# Minibinder variants against a Burkholderiaceae transcriptional regulator

Target, a transcriptional regulator from Burkholderiaceae: MAYFSALREVCYPESVLIFAPATHMTPDEFQTALDQLGWKQADFCRMAGVDKNTPSRWLKGTTPIPGWTPRFLGMALEIRRLATLIEPPKVV

Starting binder: DEELIRRFRERLRRVYPYLEQLEQAFESGEDWDEGEEDTEELRQSIRRLRRIVRRALRNMTSEEDMRRYARELLDELAN

Predicted structure:
Amino acid sequence: MAYFSALREVCYPESVLIFAPATHMTPDEFQTALDQLGWKQADFCRMAGVDKNTPSRWLKGTTPIPGWTPRFLGMALEIRRLATLIEPPKVV
Amino acid sequence: DEELIRRFRERLRRVYPYLEQLEQAFESGEDWDEGEEDTEELRQSIRRLRRIVRRALRNMTSEEDMRRYARELLDELAN
Repeated sequence: MAYFSALREVCYPESVLIFAPATHMTPDEFQTALDQLGWKQADFCRMAGVDKNTPSRWLKGTTPIPGWTPRFLGMALEIRRLATLIEPPKVV
Repeated sequence: DEELIRRFRERLRRVYPYLEQLEQAFESGEDWDEGEEDTEELRQSIRRLRRIVRRALRNMTSEEDMRRYARELLDELAN
């Protein structure tokens, strides 16, 4: 509750906020997020449990991208950035 | 070291709302694609991730803790 108040403006530049708003994610935004994660469509399908053809339909615009997708991708991006923020002990 | 822990905690605070929203979406059926494959594995993964983040936000006091929690999160995301 109180913890999300501290997140408002703290900001994260571009790479984190592509999906912060509850607005519809565009096919371009979807593909960009996969590229940033290093995921192929198959990786996304495996992680999210969706049909292998689902990302293709989203990219063609045949079906709209559901609201959970940008939230899932935003979460995955934030977690990957945690790894770059803290280096494994072998570096220290 | 304290600055690194502070930054890590700040990022966890950004992740936590996403996890809550995803869990709420599972419960309400918001925007979930009907006719798609079973999302139970994703739901369980999200629950485990939220638990790790919550524990980290409450209990992390050292850089060792931070590294342990980060590894747990990365392992969950990778499978």

All structures and outcomes were computed rather than measured, so every statement about binding is a prediction.

## The binder's loops and first helix

T39S was predicted to be tolerated. Loop residue T39 had no consistent partner, whereas serine rested against target G49. The starting binder remained the template, the best design so far, against which each variant was compared.

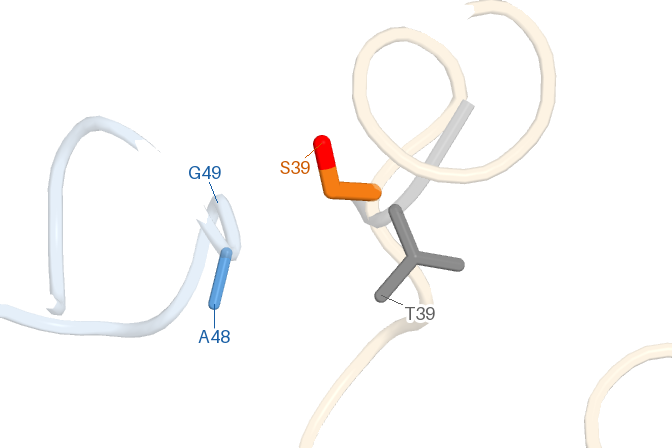
T39S beside target A48 and G49, with the old side chain gray, the new one orange and target residues blue. In every panel, a dashed line is a polar contact in that particular model; the text counts only contacts that most of the models share.

Together, Y18S and R67I were predicted to be damaging and were discarded. In helix 1, Y18 had covered target R71, G74 and M75, while R67 in helix 3 only grazed the target. The variant could not be placed reliably. Losing the broad aromatic ring was the likelier cause, although neither mutation was tested alone.

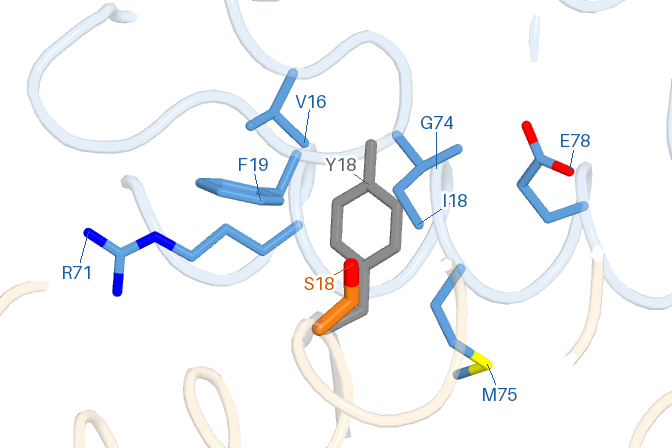
Y18S with target R71, G74, M75 and E78.

M60V was predicted to be advantageous and entered the template. Neither side chain at this loop position made lasting contact with the target. Binder L12 and V15 gained contacts with target L82 and I79, respectively, but how the distant mutation helped was unclear.

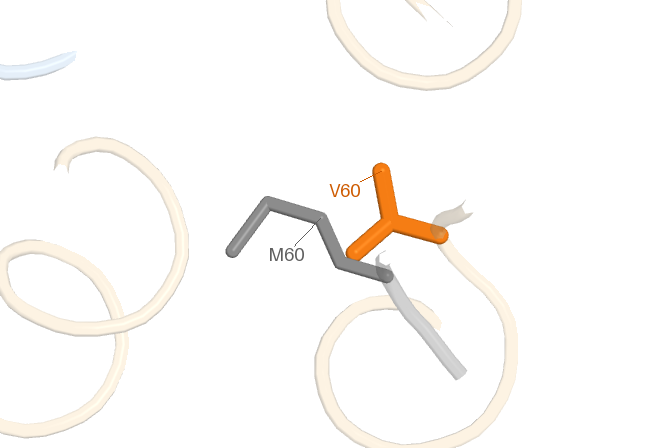
M60V, with no target residue close enough to draw.

The pair L22Y and L73M was predicted to be severely damaging and was dropped. In helix 1, L22 had nestled among target W68, R71, F72 and M75, whereas L73 in helix 3 was peripheral. No dependable complex emerged. A larger, hydroxyl-bearing ring may not have fitted the leucine's site, though L73M could have contributed.

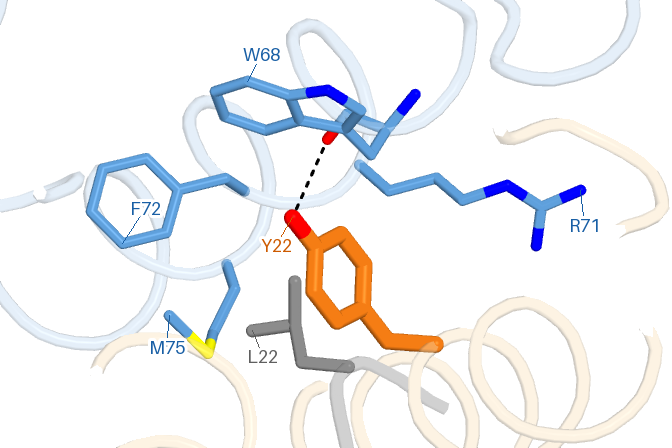
L22Y among target W68, R71, F72 and M75.

I5L, R11H, D31G and N79Q were predicted to be tolerated as a set, leaving the template unchanged. In helix 1, histidine kept R11's contact with target L82, hydrogen-bonded to target E78 and removed a positive charge near target R81. Loop residue 31, however, lost its hold on target W68. Positions 5 and 79 contributed little contact in either form.

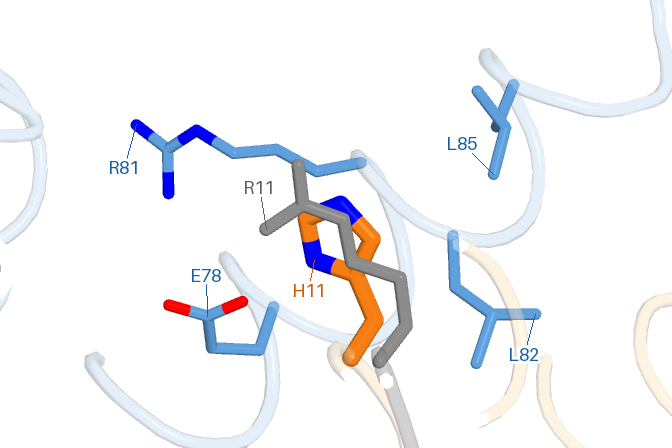
R11H with target E78, R81, L82 and L85.

## The target surface around W68 and E78

A25M with A78L was predicted to be advantageous, and both were retained. Methionine reached from helix 1 to target G67, W68 and R71, where alanine had made no regular contact. In helix 3, leucine turned a glancing approach into packing against target W39 and M47. Either longer side chain could have helped by burying more nonpolar surface.

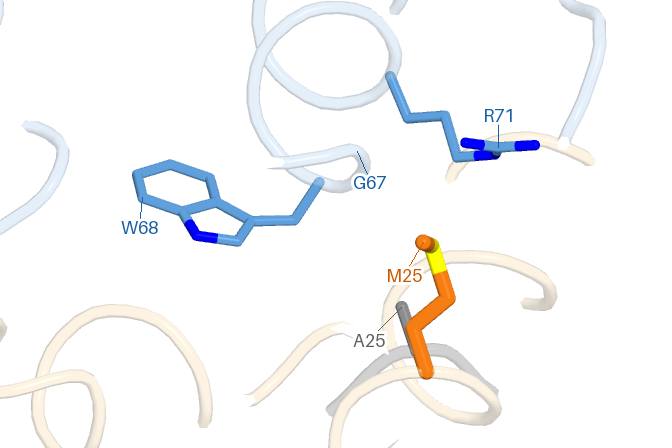
A25M against target G67, W68 and R71.

On its own, V15A was predicted to be tolerated, and the template stood. The smaller helix 1 side chain still met target E78 but no longer reached target I79. Binder R11 formed a salt bridge with target E78, perhaps offsetting the packing lost here and at nearby positions.

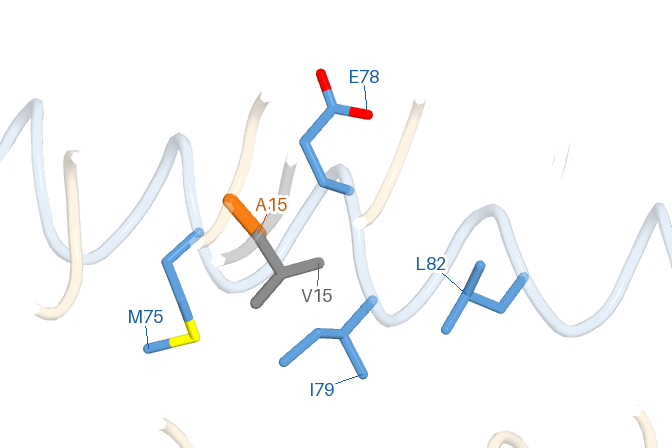
V15A with target M75, E78, I79 and L82.

Combining V15A with T39S and A70S was also predicted to be tolerated, and none was adopted. A15 again gave up target I79 as binder R11 paired with target E78. S39 found no regular partner, and S70 in helix 3 only skimmed target L82, A83 and I86.

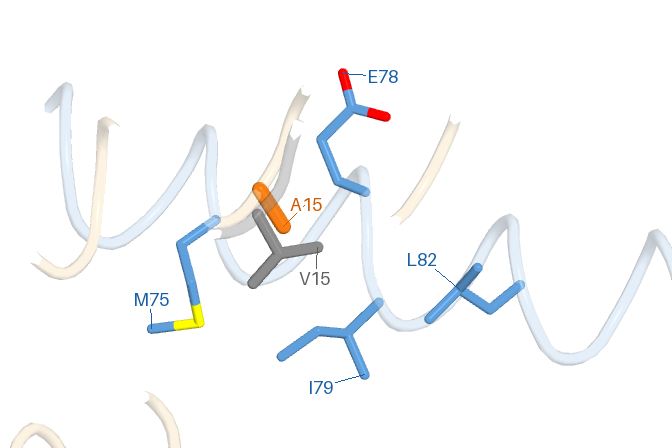
V15A near target M75, E78, I79 and L82.

A variant carrying D38V, T39S, L42F and A70S was predicted to be advantageous and became the template. In the loop, valine replaced a barely engaged aspartate and met target W68, while S39 stayed marginal. F42 in helix 2 touched target A48, W68 and F72, as leucine had, and S70 settled against target A83. Since both serines had been neutral earlier, fuller hydrophobic coverage by V38 and F42 was a plausible, though unisolated, explanation.

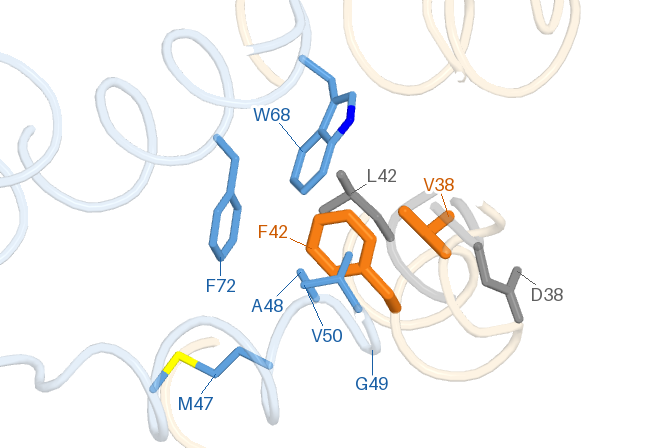
L42F and D38V with target A48, W68 and F72.

R7E and L22Q, both in helix 1, were jointly predicted to be highly damaging and were rejected. E7 largely lost the arginine's contact with target L85, and Q22 only brushed target W68, R71 and F72, against which leucine had fitted closely. Binder Q21 also lost its hydrogen bond to target R71. A polar amide probably suited this aromatic patch poorly, although R7E may have shared the cost.

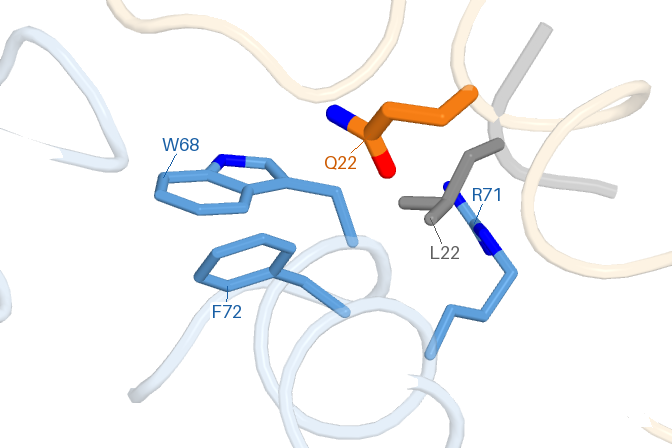
L22Q facing target W68, R71 and F72.

For M25E with F42L, the predicted effect was damaging, so the template was kept. Glutamate formed a salt bridge with target R71 but lost methionine's contact with target G67. L42 retained target A48 and F72 but fell short of W68. The new charge pair apparently could not compensate for reduced nonpolar coverage.

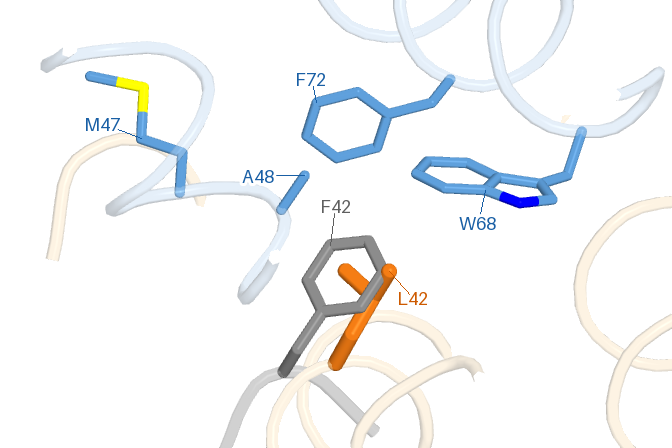
F42L with target M47, A48, W68 and F72.

L4A, F8N, Q21D and F42L were collectively predicted to be damaging and were set aside. Near the start of helix 1, A4 lost target L85, and N8 kept little of phenylalanine's contact with target L82, L85 and I86. D21 exchanged a hydrogen bond to target R71 for a salt bridge, and L42 again missed target W68. Shrinking the hydrophobic side chains was the probable cause, with no single mutation separable.

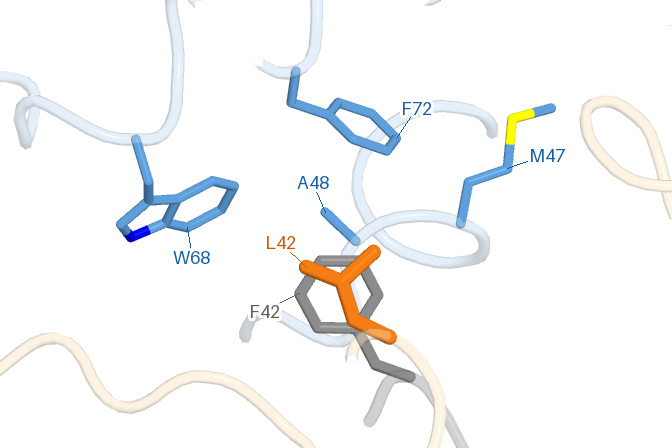
F42L beside target A48, W68 and F72.

D31G and N79Q were predicted to be tolerated, and the template did not change. D31 had hydrogen-bonded to the backbone of target G67 and W68. Glycine did so through its own backbone, suggesting that the side chain was dispensable. At the binder's C-terminus, Q79 lost only faint contacts with target R46 and M47.

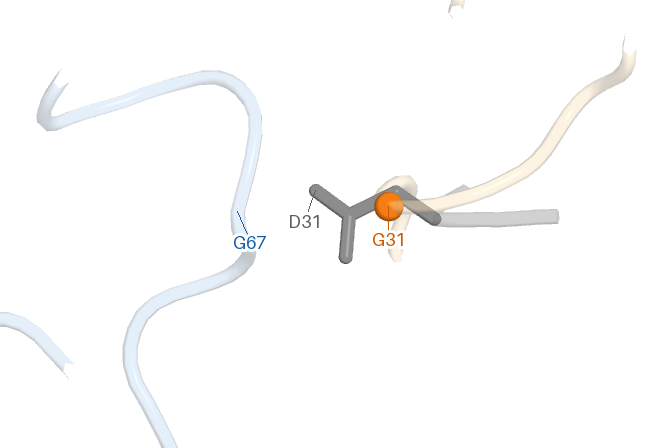
D31G near target G67, with the old binder overlaid on the new pose.

Pairing R11H with V15A was predicted to be advantageous, and both were carried forward. Histidine replaced the salt bridge to target E78 with a hydrogen bond and stayed against target R81 and L82. A15 released target I79, while binder L73 gained target I79 and L82. V15A alone had been neutral, as had an earlier set containing R11H, so the benefit may have depended on the pairing or on the updated template.

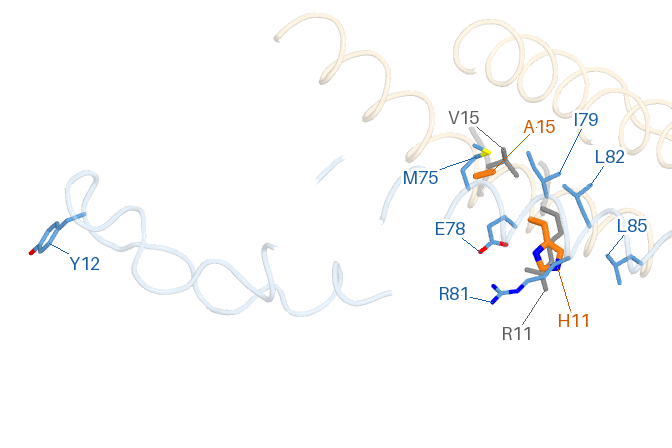
R11H and V15A with target E78, I79, R81 and L82.

## The long loop, third helix and interface rim

W32L plus L74T was predicted to be tolerated and was not taken up. Loop residue 32 largely withdrew from target W68, and threonine in helix 3 loosened leucine's contact with target A83. Binder F26 came to lie against target W68, possibly standing in for the lost tryptophan.

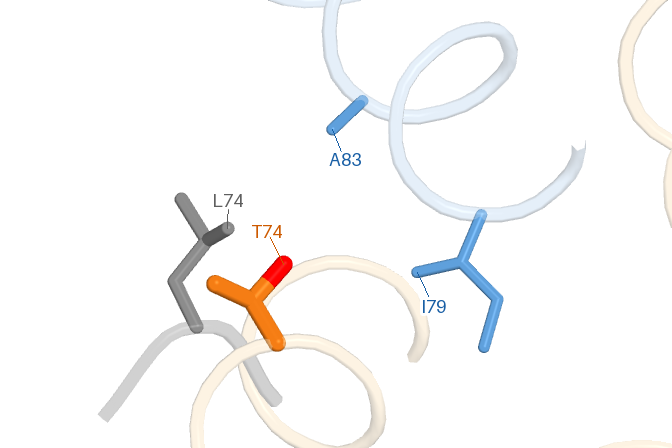
L74T near target I79 and A83.

When W32L was joined by E37R and N79Q, the variant was predicted to be advantageous and replaced the template. L32 lost target W68, loop residue 37 still only grazed target G49, and position 79 remained unengaged. The binder repositioned, gaining a backbone hydrogen bond between its S39 and target A48, and contact between its F42 and target M47. The benefit may have come from this reseating, since the mutated side chains' own contacts did not explain it.

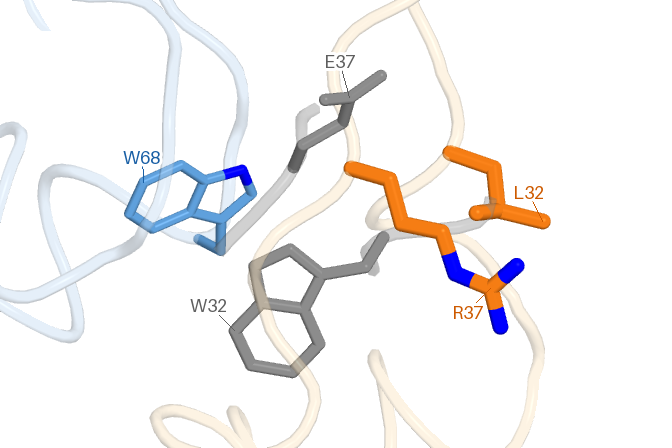
W32L and E37R, with target W68.

Taken together, L4F, E34V, E36H and S70Y were predicted to be tolerated, and the template was retained. The binder moved again, and Y70 added target L82 to serine's contacts with target A83 and I86. In contrast, F4 loosened from target L85, and loop residue 36 lost target T54 and a salt bridge to target R57. Position 34 stayed uninvolved. Gains and losses may have cancelled.

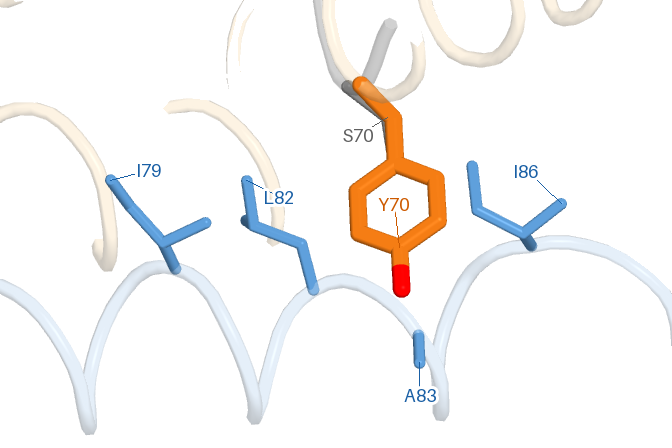
S70Y with target I79, L82, A83 and I86.

The charge reversal E20K was predicted to be tolerated and was not incorporated. Neither side chain at this helix 1 position engaged the target consistently, which probably explained the indifference to charge.

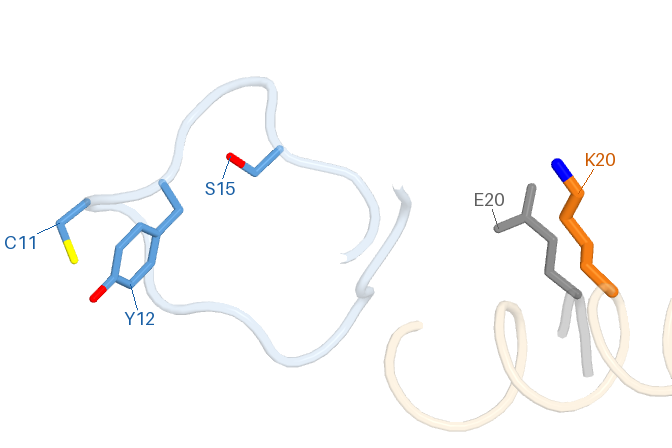
E20K with target C11, Y12 and S15.

## What the target favors

The best design was the template completed by W32L, E37R and N79Q. It had a confidently modelled interface and was predicted to bind far better than the starting binder.

Final binder: DEELIRRFREHLRRAYPYLEQLEQMFESGEDLDEGERVSEEFRQSIRRLRRIVRRALRNVTSEEDMRRYSRELLDELLQ

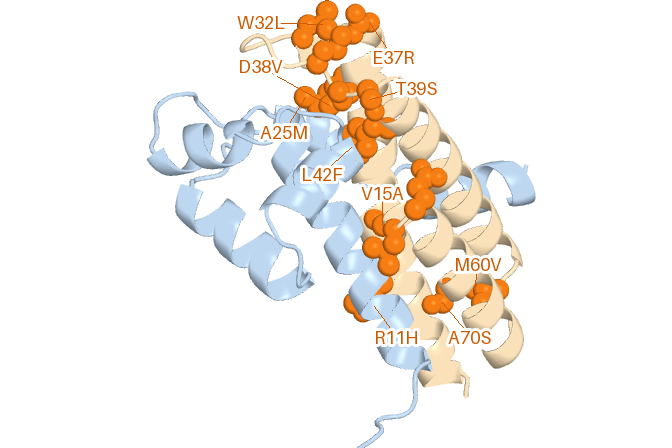
The final complex, with the target pale blue, the binder pale orange and side chains that differ from the start shown as orange spheres.

The predictions favored broad hydrophobic coverage of target W68, R71, F72 and M75. This came from an aromatic ring at binder position 18, leucine at 22, methionine at 25, valine at 38 and phenylalanine at 42. Nonpolar binder residues L4, F8, L12 and L73 covered the target stretch from I79 to L85, while L77 and L78 met target W39. Among polar contacts, the favored design used binder H11, with a small A15 nearby, to hydrogen-bond to target E78, and binder Q21 to do the same with target R71. Binder positions 20, 31 and 79 appeared permissive.

The predictions argued most strongly against variants that replaced binder L22 with a bulkier or polar residue. They also disfavored variants that shrank binder Y18, F8 or F42, and added salt bridges to target R71 did not rescue those that lost hydrophobic packing. Because these mutations all came in combinations, the preferences at individual positions remained inferences.